The target is actin-related protein 2/3 complex subunit 3 from Mesangiospermae.

Target sequence: MVYHSSFVDDDGIIKACGCPLLPLKTHIKGPAPASDPDKADIVDEAITFFRANVFFKNFHVKSPADKLLIYLTFYINIALKRLEGCRTLAVGTKAIINLGLEKVPVPGEPGFPFPGLFTLPQSQEEAEMLRNYLKQIREEMSGRLLSCAYRANGFPNKWWLAFAKRKFMNIVIL

Starting minibinder sequence: MRVYRSIEEAVEAARREYGEEAFEKGYEVIEKNLLAGDLGRAAREAAELPDEAFGPAYWLFKAAESAGFERFREFLRRRRAQ

Co-folded model of the target and the binder:
């Protein structure tokens, strides 16, 4: 079973390139509406579902929020790869900050990871709205991932960083 | 890629990699749900495990996927009978 997003894009949710700009629990500046701090947001959902959805190979989109969930799952993989070999929280934090400084492509630009998942922007304003949202949500996700990837004592969480290596995902029984 | 000659070999490799305590927590969840034939519940319950036990649960699930789930269930039944 694949876990799908529970979020709906009500009338008050702005879309850019078909991506709903869902509210975030964040202090990071950007276009996302503020979210109720007592409720799960899409970032919480992506982290929780990441562990369940890695069991299965395929994801079928059922809603626009699922597209954002797919994007965030991709970002988690990139971030965990960047944390590979970062033996302490301090080193990992620097690596994630550097990841956040990298250019964030939008649909139609080289390096956008999901051709066809989101629609092409119809204006420069729409492209920049999505770019800024993706920058904001990636930075928020990165902060939360550091709390998953490192234990309270600052040393790595072995399980989370094992995905960066991807070694145990390749098990073959003869 | 890790290639094993038997399910037993793969399972024991997971025990050595993660240690007895973490392995047993993950094994318990996978055993229960795979014997019941409920792959979705196996993933749901594994995702809720403490971080240290998630790794072994994932390892065992992927070993079962590679070997074939019915073959792995037979292994689980034999091990439980011991």
């Amino acid at each position: 079973m694949v876990y799908h997003s529970s979020f709906v894009d009500d009338d008050g949710i702005i879309k850019a390139c078909g991506c709903p700009l869902l509210p975030l629990k964040t202090h990071i500046k950007g276009p996302a509406p503020a979210s109720d701090p007592d409720k799960a947001d899409i970032v919480d959902e992506a982290i929780t579902f990441f562990r369940a959805n890695v069991f299965f190979k395929n994801f079928h989109v059922k809603s626009p929020a699922d597209k954002l969930l797919i994007y965030l799952t991709f970002y988690i993989n990139i971030a965990l790869k960047r944390l590979e070999g970062c033996r302490t929280l301090a080193v990992g934090t620097k690596a994630i900050i550097n990841l956040g400084l990298e250019k964030v492509p939008v649909p139609g630009e080289p390096g956008f990871p999901f051709p066809g998942l989101f629609t092409l922007p119809q204006s420069q304003e729409e492209a920049e709205m999505l770019r800024n949202y993706l920058k904001q949500i990636r930075e928020e996700m990165s902060g939360r991932l550091l709390s998953c990837a490192y234990r309270a004592n600052g040393f790595p969480n072995k399980w989370w960083l094992a995905f960066a290596k991807r070694k145990f995902m390749n098990i073959v029984i003869l | 890629m890790r290639v094993y000659r038997s399910i037993e070999e793969a399972v024991e490799a997971a025990r050595r990699e993660y240690g007895e305590e973490a392995f047993e927590k993950g094994y318990e969840v996978i055993e229960k749900n795979l014997l019941a034939g409920d792959l979705g519940r196996a993933a749901r319950e594994a995702a809720e495990l403490p971080d240290e036990a998630f790794g072994p649960a994932y390892w065992l699930f992927k070993a079962a996927e590679s070997a074939g789930f019915e073959r792995f269930r037979e292994f689980l039944r034999r091990r439980r009978a011991q």

Every structure and outcome here is computed, and none rests on a binding measurement.

What happens if the binder takes A10→E and E65→Y together? The result is a poorer predicted binder. A10, in the first helix, only grazes target I173, and E65, in the fourth, lies at the edge of target F55 and K57. The variant cannot be placed reliably, so there are no new contacts to inspect. Both side chains grow and might crowd the interface, but neither can be singled out. The starting design remains the baseline.

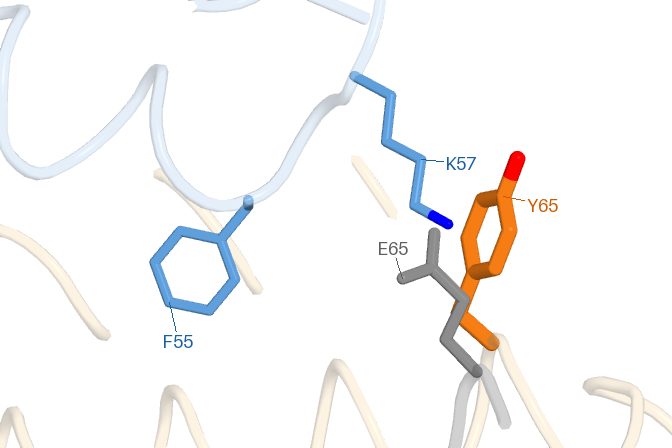
E65→Y near target F55 and K57, with the old side chain gray, the new one orange and target residues blue. Here and below, any dashes link polar atoms that lie close in one sampled model; the discussion ignores those that don't recur across predictions.

How does the binder fare with A47→G and Y58→D? This is a predicted loss, with no dependable binding geometry. In the baseline, A47 in the third helix rests against target R51 and A52, while Y58 in the fourth lies on target V54, F55, F163 and M169. Glycine removes a methyl group and tends to loosen helices, and aspartate brings charge to a greasy patch. Either could be responsible, and both are dropped.

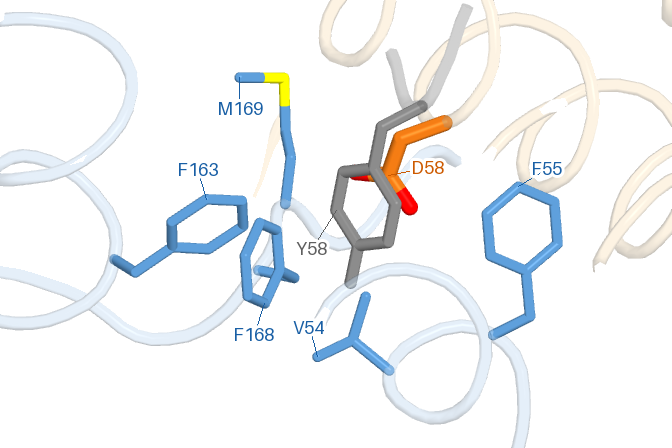
Y58→D with target V54, F55, F163, F168 and M169.

What about F54→W with F61→L, both in the binder's fourth helix? Predicted binding is about the same. Tryptophan keeps the phenylalanine's contacts with target R51 and F163 but trades F55 for W160. Leucine holds target F55 and lets go of F56. Nearby, binder A43 and A46 lose touch with target F55, while binder K62 gives up a hydrogen bond and gains packing. These shifts may offset one another, and the baseline stays.

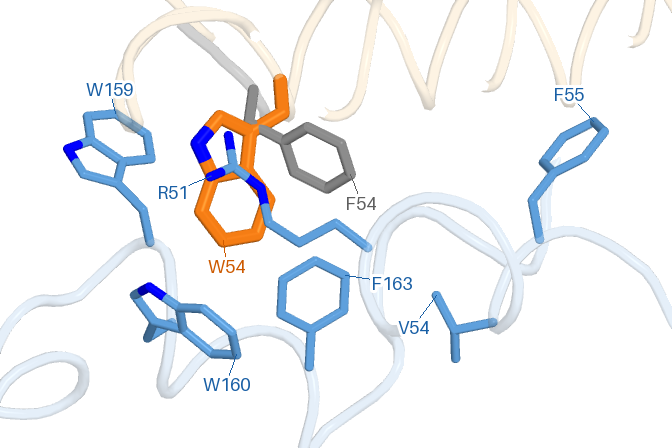
F54→W with target R51, V54, F55, W159, W160 and F163.

Does L39→R, in the binder's third helix, make a difference? The prediction hardly moves. Leucine and arginine alike only brush target F56, so the new charge probably stays at the rim, within reach of water. Binder Y58 loses its contact with target M169 at no evident cost. The substitution is not kept.

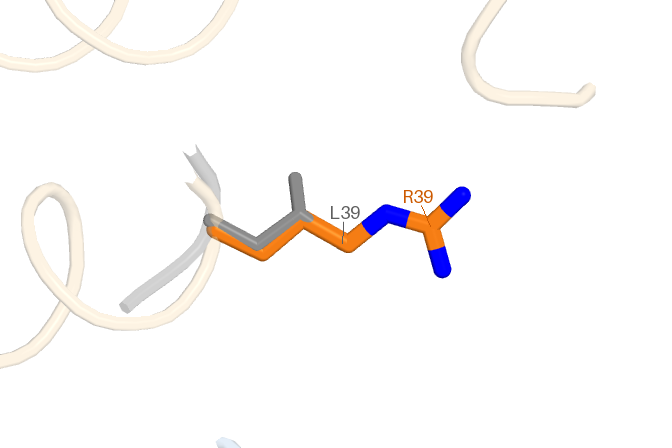
L39→R, with no target residue close enough to be drawn.

What does L49→K do in the loop before the binder's fourth helix? It makes a poorer predicted binder. L49 hydrogen-bonds to target R51 through its backbone, which lysine could also do, yet the variant finds no convincing placement. The contacts leave this unexplained. The leucine may brace the loop, or a positive charge may be unwelcome near R51. Leucine stays.

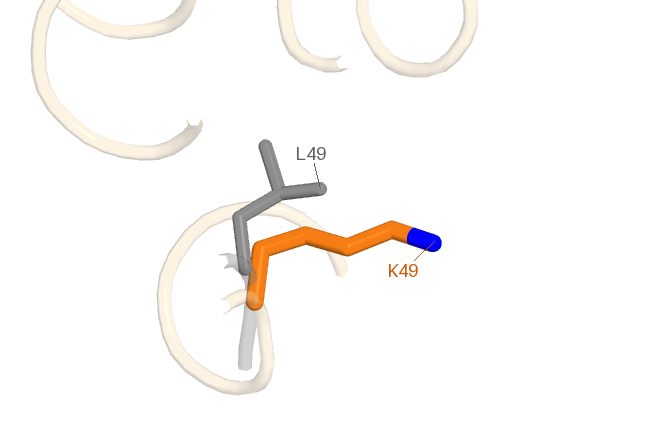
L49→K, with no target residue near enough to appear.

And if the binder gains a single hydroxyl, through F54→Y? This step brings a predicted gain. The ring still sits against target R51, F55 and F163, and the residue now also hydrogen-bonds to the backbone of R51. Binder A47 adds a backbone hydrogen bond to that same arginine, although binder D51 loses its bond to target N157. Tyrosine seems to suit a site that is mostly nonpolar but offers a polar partner. This design becomes the baseline.

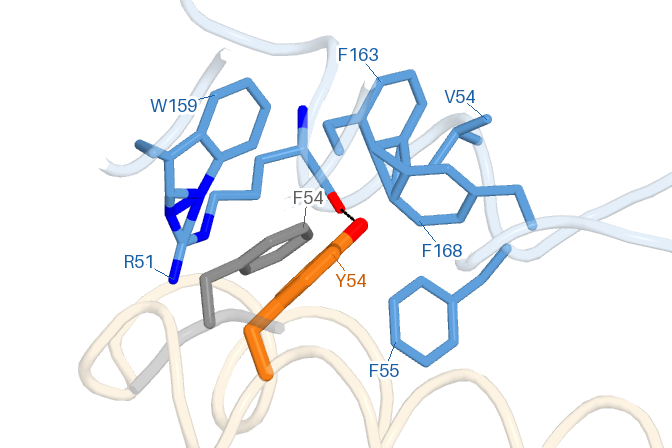
F54→Y with target R51, V54, F55, W159, F163 and F168.

Where do F61→L and A67→V take the binder? They produce a large predicted loss. F61 had covered target F55 and F56, and A67 had met target I173, but the variant's position is too uncertain to read. Leucine at 61 was tolerated in an earlier pairing, which casts suspicion on valine, a branched residue that is bulkier than alanine and less at home in a helix. No variant tests it alone, however, and neither substitution is kept.

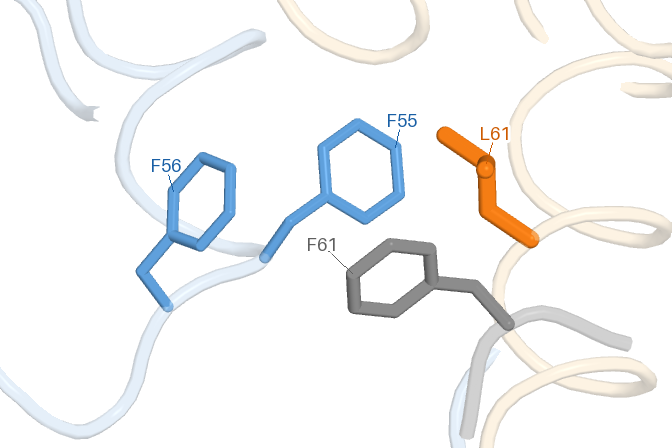
F61→L with target F55 and F56.

What does Y58→D do to the binder by itself? Predicted binding falls sharply, and no trustworthy arrangement emerges. In this baseline the tyrosine lies against target V54, F55, K167 and F168. A short carboxylate cannot cover that largely nonpolar surface, and burying it would mean stripping away its water. This substitution is enough for a loss, although A47→G may also have mattered in the earlier pair. Tyrosine is retained.

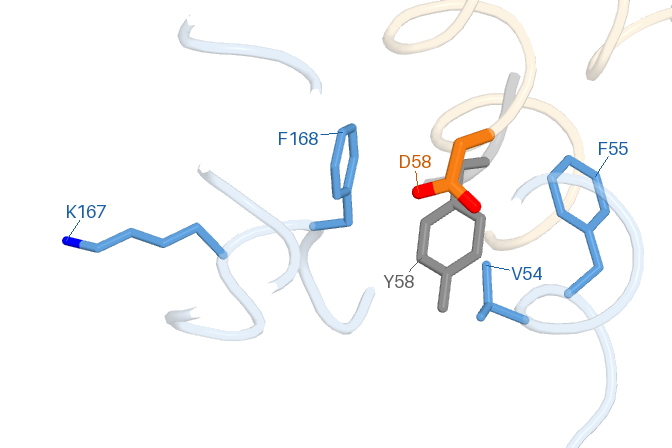
Y58→D with target V54, F55, K167 and F168.

How does the binder respond to Y54→K? It becomes a far poorer predicted binder. Tyrosine supplied both a hydrogen bond to the backbone of target R51 and a flat face against R51, F55 and F163. The lysine variant has no reliable docked position, plausibly because it removes the ring and brings a positive charge toward an arginine. The baseline holds.

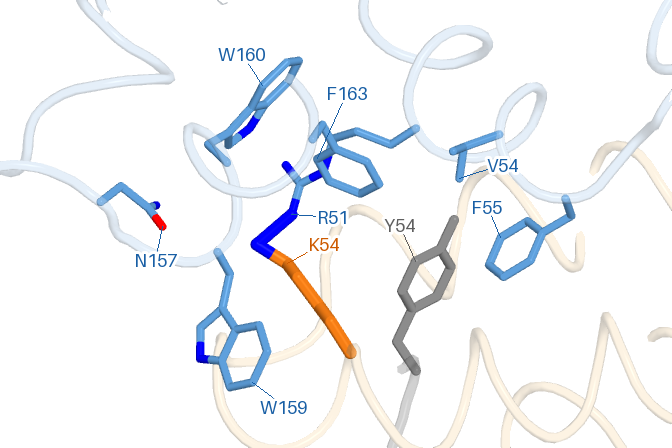
Y54→K with target R51, V54, F55, N157, W159, W160 and F163.

What follows from V3→R in the binder's strand? There is no appreciable predicted change. Valine leans on target L174, whereas arginine only skims target V172. The strand pairs with the target through the backbones of binder R2 and Y4, which probably leaves the side chain between them some freedom. Valine stays.

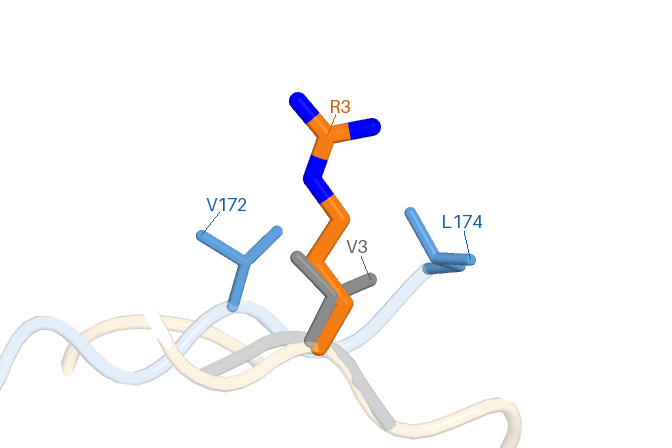
V3→R with target V172 and L174.

Suppose the binder takes L39→I and Y54→D: what then? The predicted loss is large, and the complex cannot be modelled with confidence. L39 now rests on target F56, and Y54 occupies its site among target R51, F55 and F163. Isoleucine is a mild change, so the missing ring is the likelier cause, though the pair cannot prove it. A negative charge near R51 evidently does not rescue this variant, which is set aside.

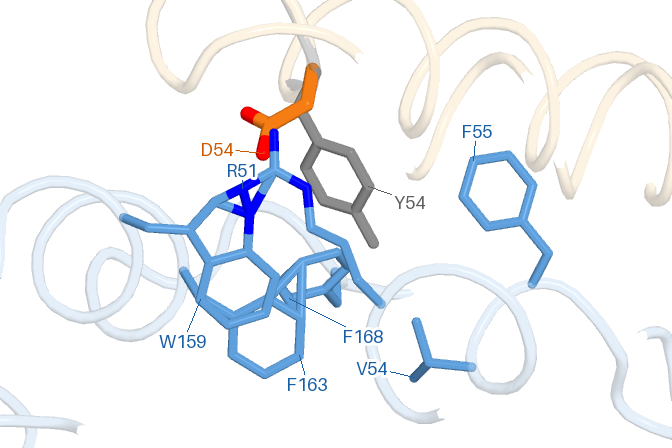
Y54→D, laid onto the earlier design's pose, with target R51, V54, F55, W159, F163 and F168.

What comes of G40→E in the binder's third helix? The design is a better predicted binder. Glycine scarcely reaches target V2 and F56, while glutamate makes real contact with V2. No salt bridge appears, so the benefit may come from added contact surface, or from replacing a flexible glycine with a residue that favors a helix. E40 joins the baseline.

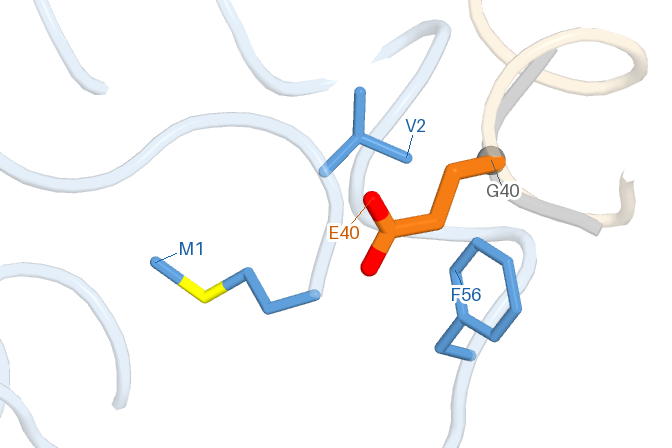
G40→E with target M1, V2 and F56.

How do M1→E and G55→W play out in the binder? Together they give a predicted gain. At the chain's tip, glutamate meets target N170 and V172 just as methionine did. In the fourth helix, where glycine hardly reached target W159, tryptophan spreads across W159, A162, F163, R166 and M169. Elsewhere, binder E40 shifts from target V2 to F56, and binder A63 reaches target I171. Covering that broad, mostly hydrophobic surface is the likely source of the gain, though tryptophan is not tested alone. Both substitutions carry forward.

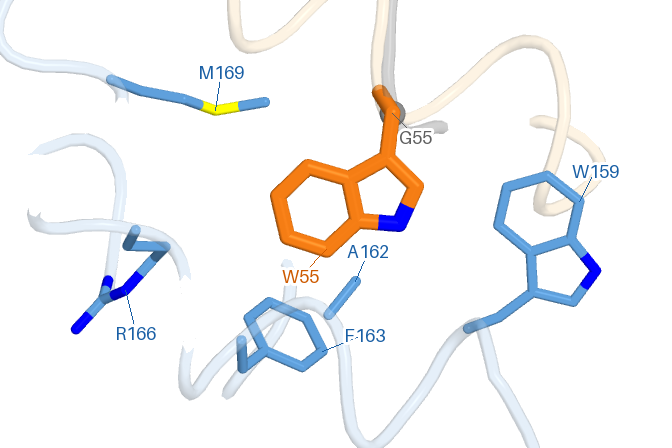
G55→W with target W159, A162, F163, R166 and M169.

Does the binder's tip respond to E1→H? Predicted binding stays level. Histidine keeps the contact with target N170 and loses the one with V172. This end seems undemanding, which fits the idea that tryptophan drove the previous step. E1 remains.

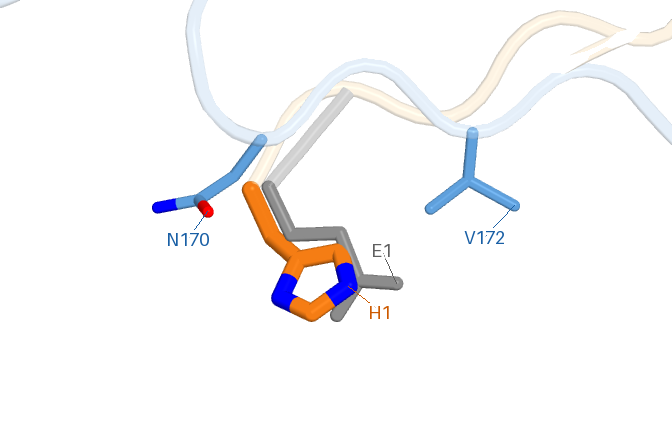
E1→H with target N170 and V172.

What of K62→R, in the binder's fourth helix? It is essentially a tie in the prediction. Both residues lie against target F55 and hydrogen-bond to its backbone, a job that either long, positively charged side chain appears able to do. Binder A63 slips off target I171, and the baseline keeps its lysine.

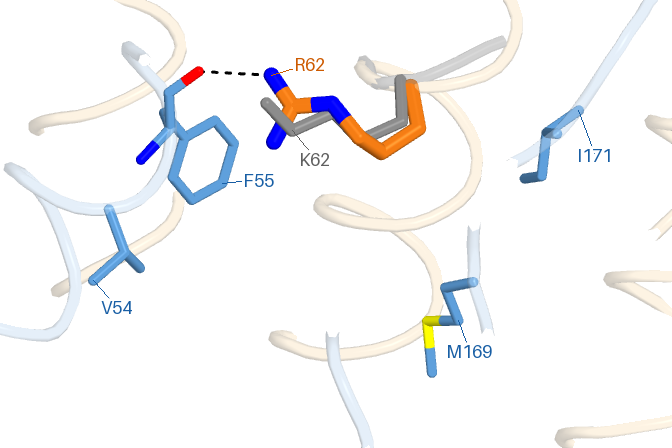
K62→R with target V54, F55, M169 and I171.

What happens with E40→K and A43→S in the binder's third helix? There is neither a predicted gain nor a loss. Lysine touches target V2 where glutamate touched F56, and serine adds target A52 and F56 to alanine's contact with F55. Unless the two effects cancel, the tolerated charge reversal suggests that having a side chain at 40 matters more than its sign. The baseline is unchanged.

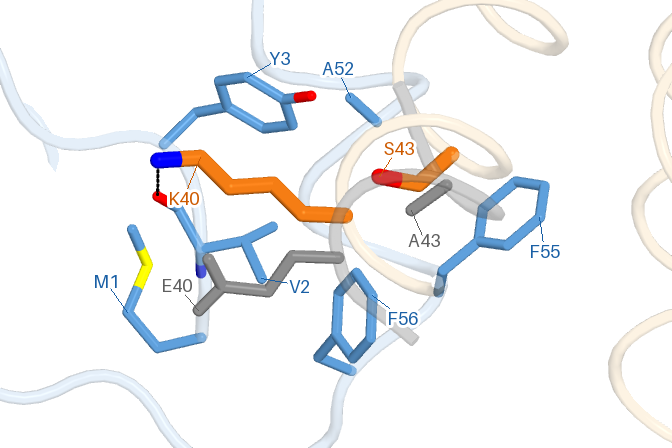
A43→S and E40→K with target M1, V2, Y3, A52, F55 and F56.

How does the binder do with V3→T and Y54→H? It is a much poorer predicted binder. Threonine keeps target L174 and adds V172, while histidine retains tyrosine's packing partners and its hydrogen bond to the backbone of target R51. Those contacts do not account for the drop. Since position 3 tolerated arginine, the smaller, more polar ring at 54 is the stronger suspect, but it is not isolated. Both are discarded.

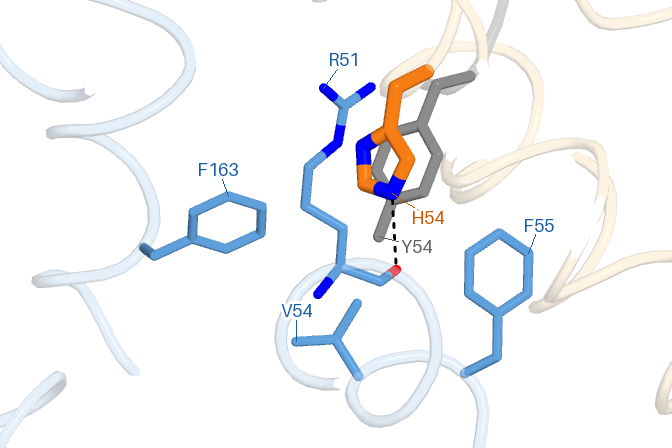
Y54→H with target R51, V54, F55 and F163.

And what does A46→E do in the binder's third helix? It causes a steep predicted loss. Glutamate lies against target F55 as alanine did, but binder K62 loses its hydrogen bond to that residue's backbone and binder Y58 loses target V54. Despite some new contacts elsewhere, a larger, charged group beside the phenyl ring probably disturbs a snug fit. Alanine stays.

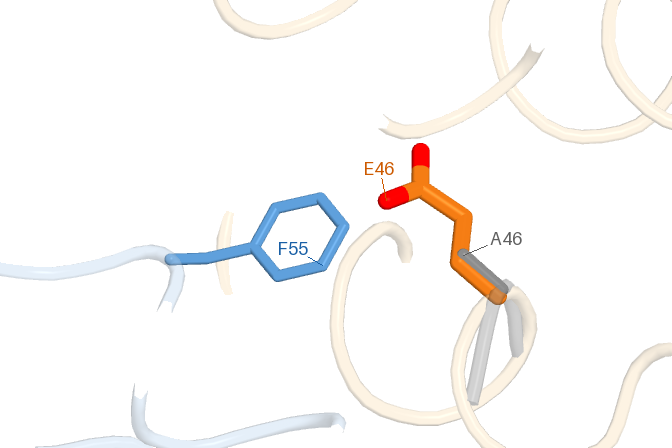
A46→E with target F55.

The best design overall carries M1→E, G40→E, F54→Y and G55→W. It is a far better predicted binder than the start, and its interface is modelled with confidence.

Final sequence: ERVYRSIEEAVEAARREYGEEAFEKGYEVIEKNLLAGDLERAAREAAELPDEAYWPAYWLFKAAESAGFERFREFLRRRRAQ

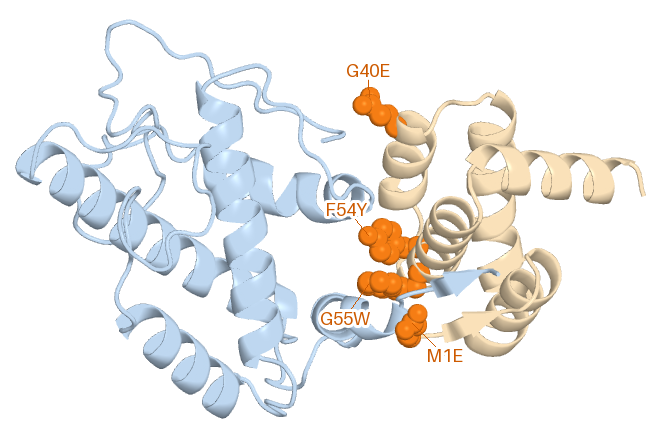
The final complex, with the target pale blue, the binder pale orange and side chains that differ from the start as orange spheres.

What, then, does this target want? The predictions favor large aromatic residues along the binder's fourth helix: tyrosine at 54 against target R51, F55 and F163, tyrosine at 58 over target V54 and F55, and probably tryptophan at 55 across the patch from target W159 to M169. They also favor alanine at binder 46, leucine at 49, lysine or arginine at 62, and a side chain in place of glycine at 40. Backbone pairing of binder R2 and Y4 with the target's tail persists from start to finish, as does the salt bridge from binder D51 to target R51. Binder positions 1, 3 and 39 appear more forgiving. The predictions argue against the charges tried at binder 46, 49, 54 and 58 and, less certainly, against histidine at 54 and valine at 67.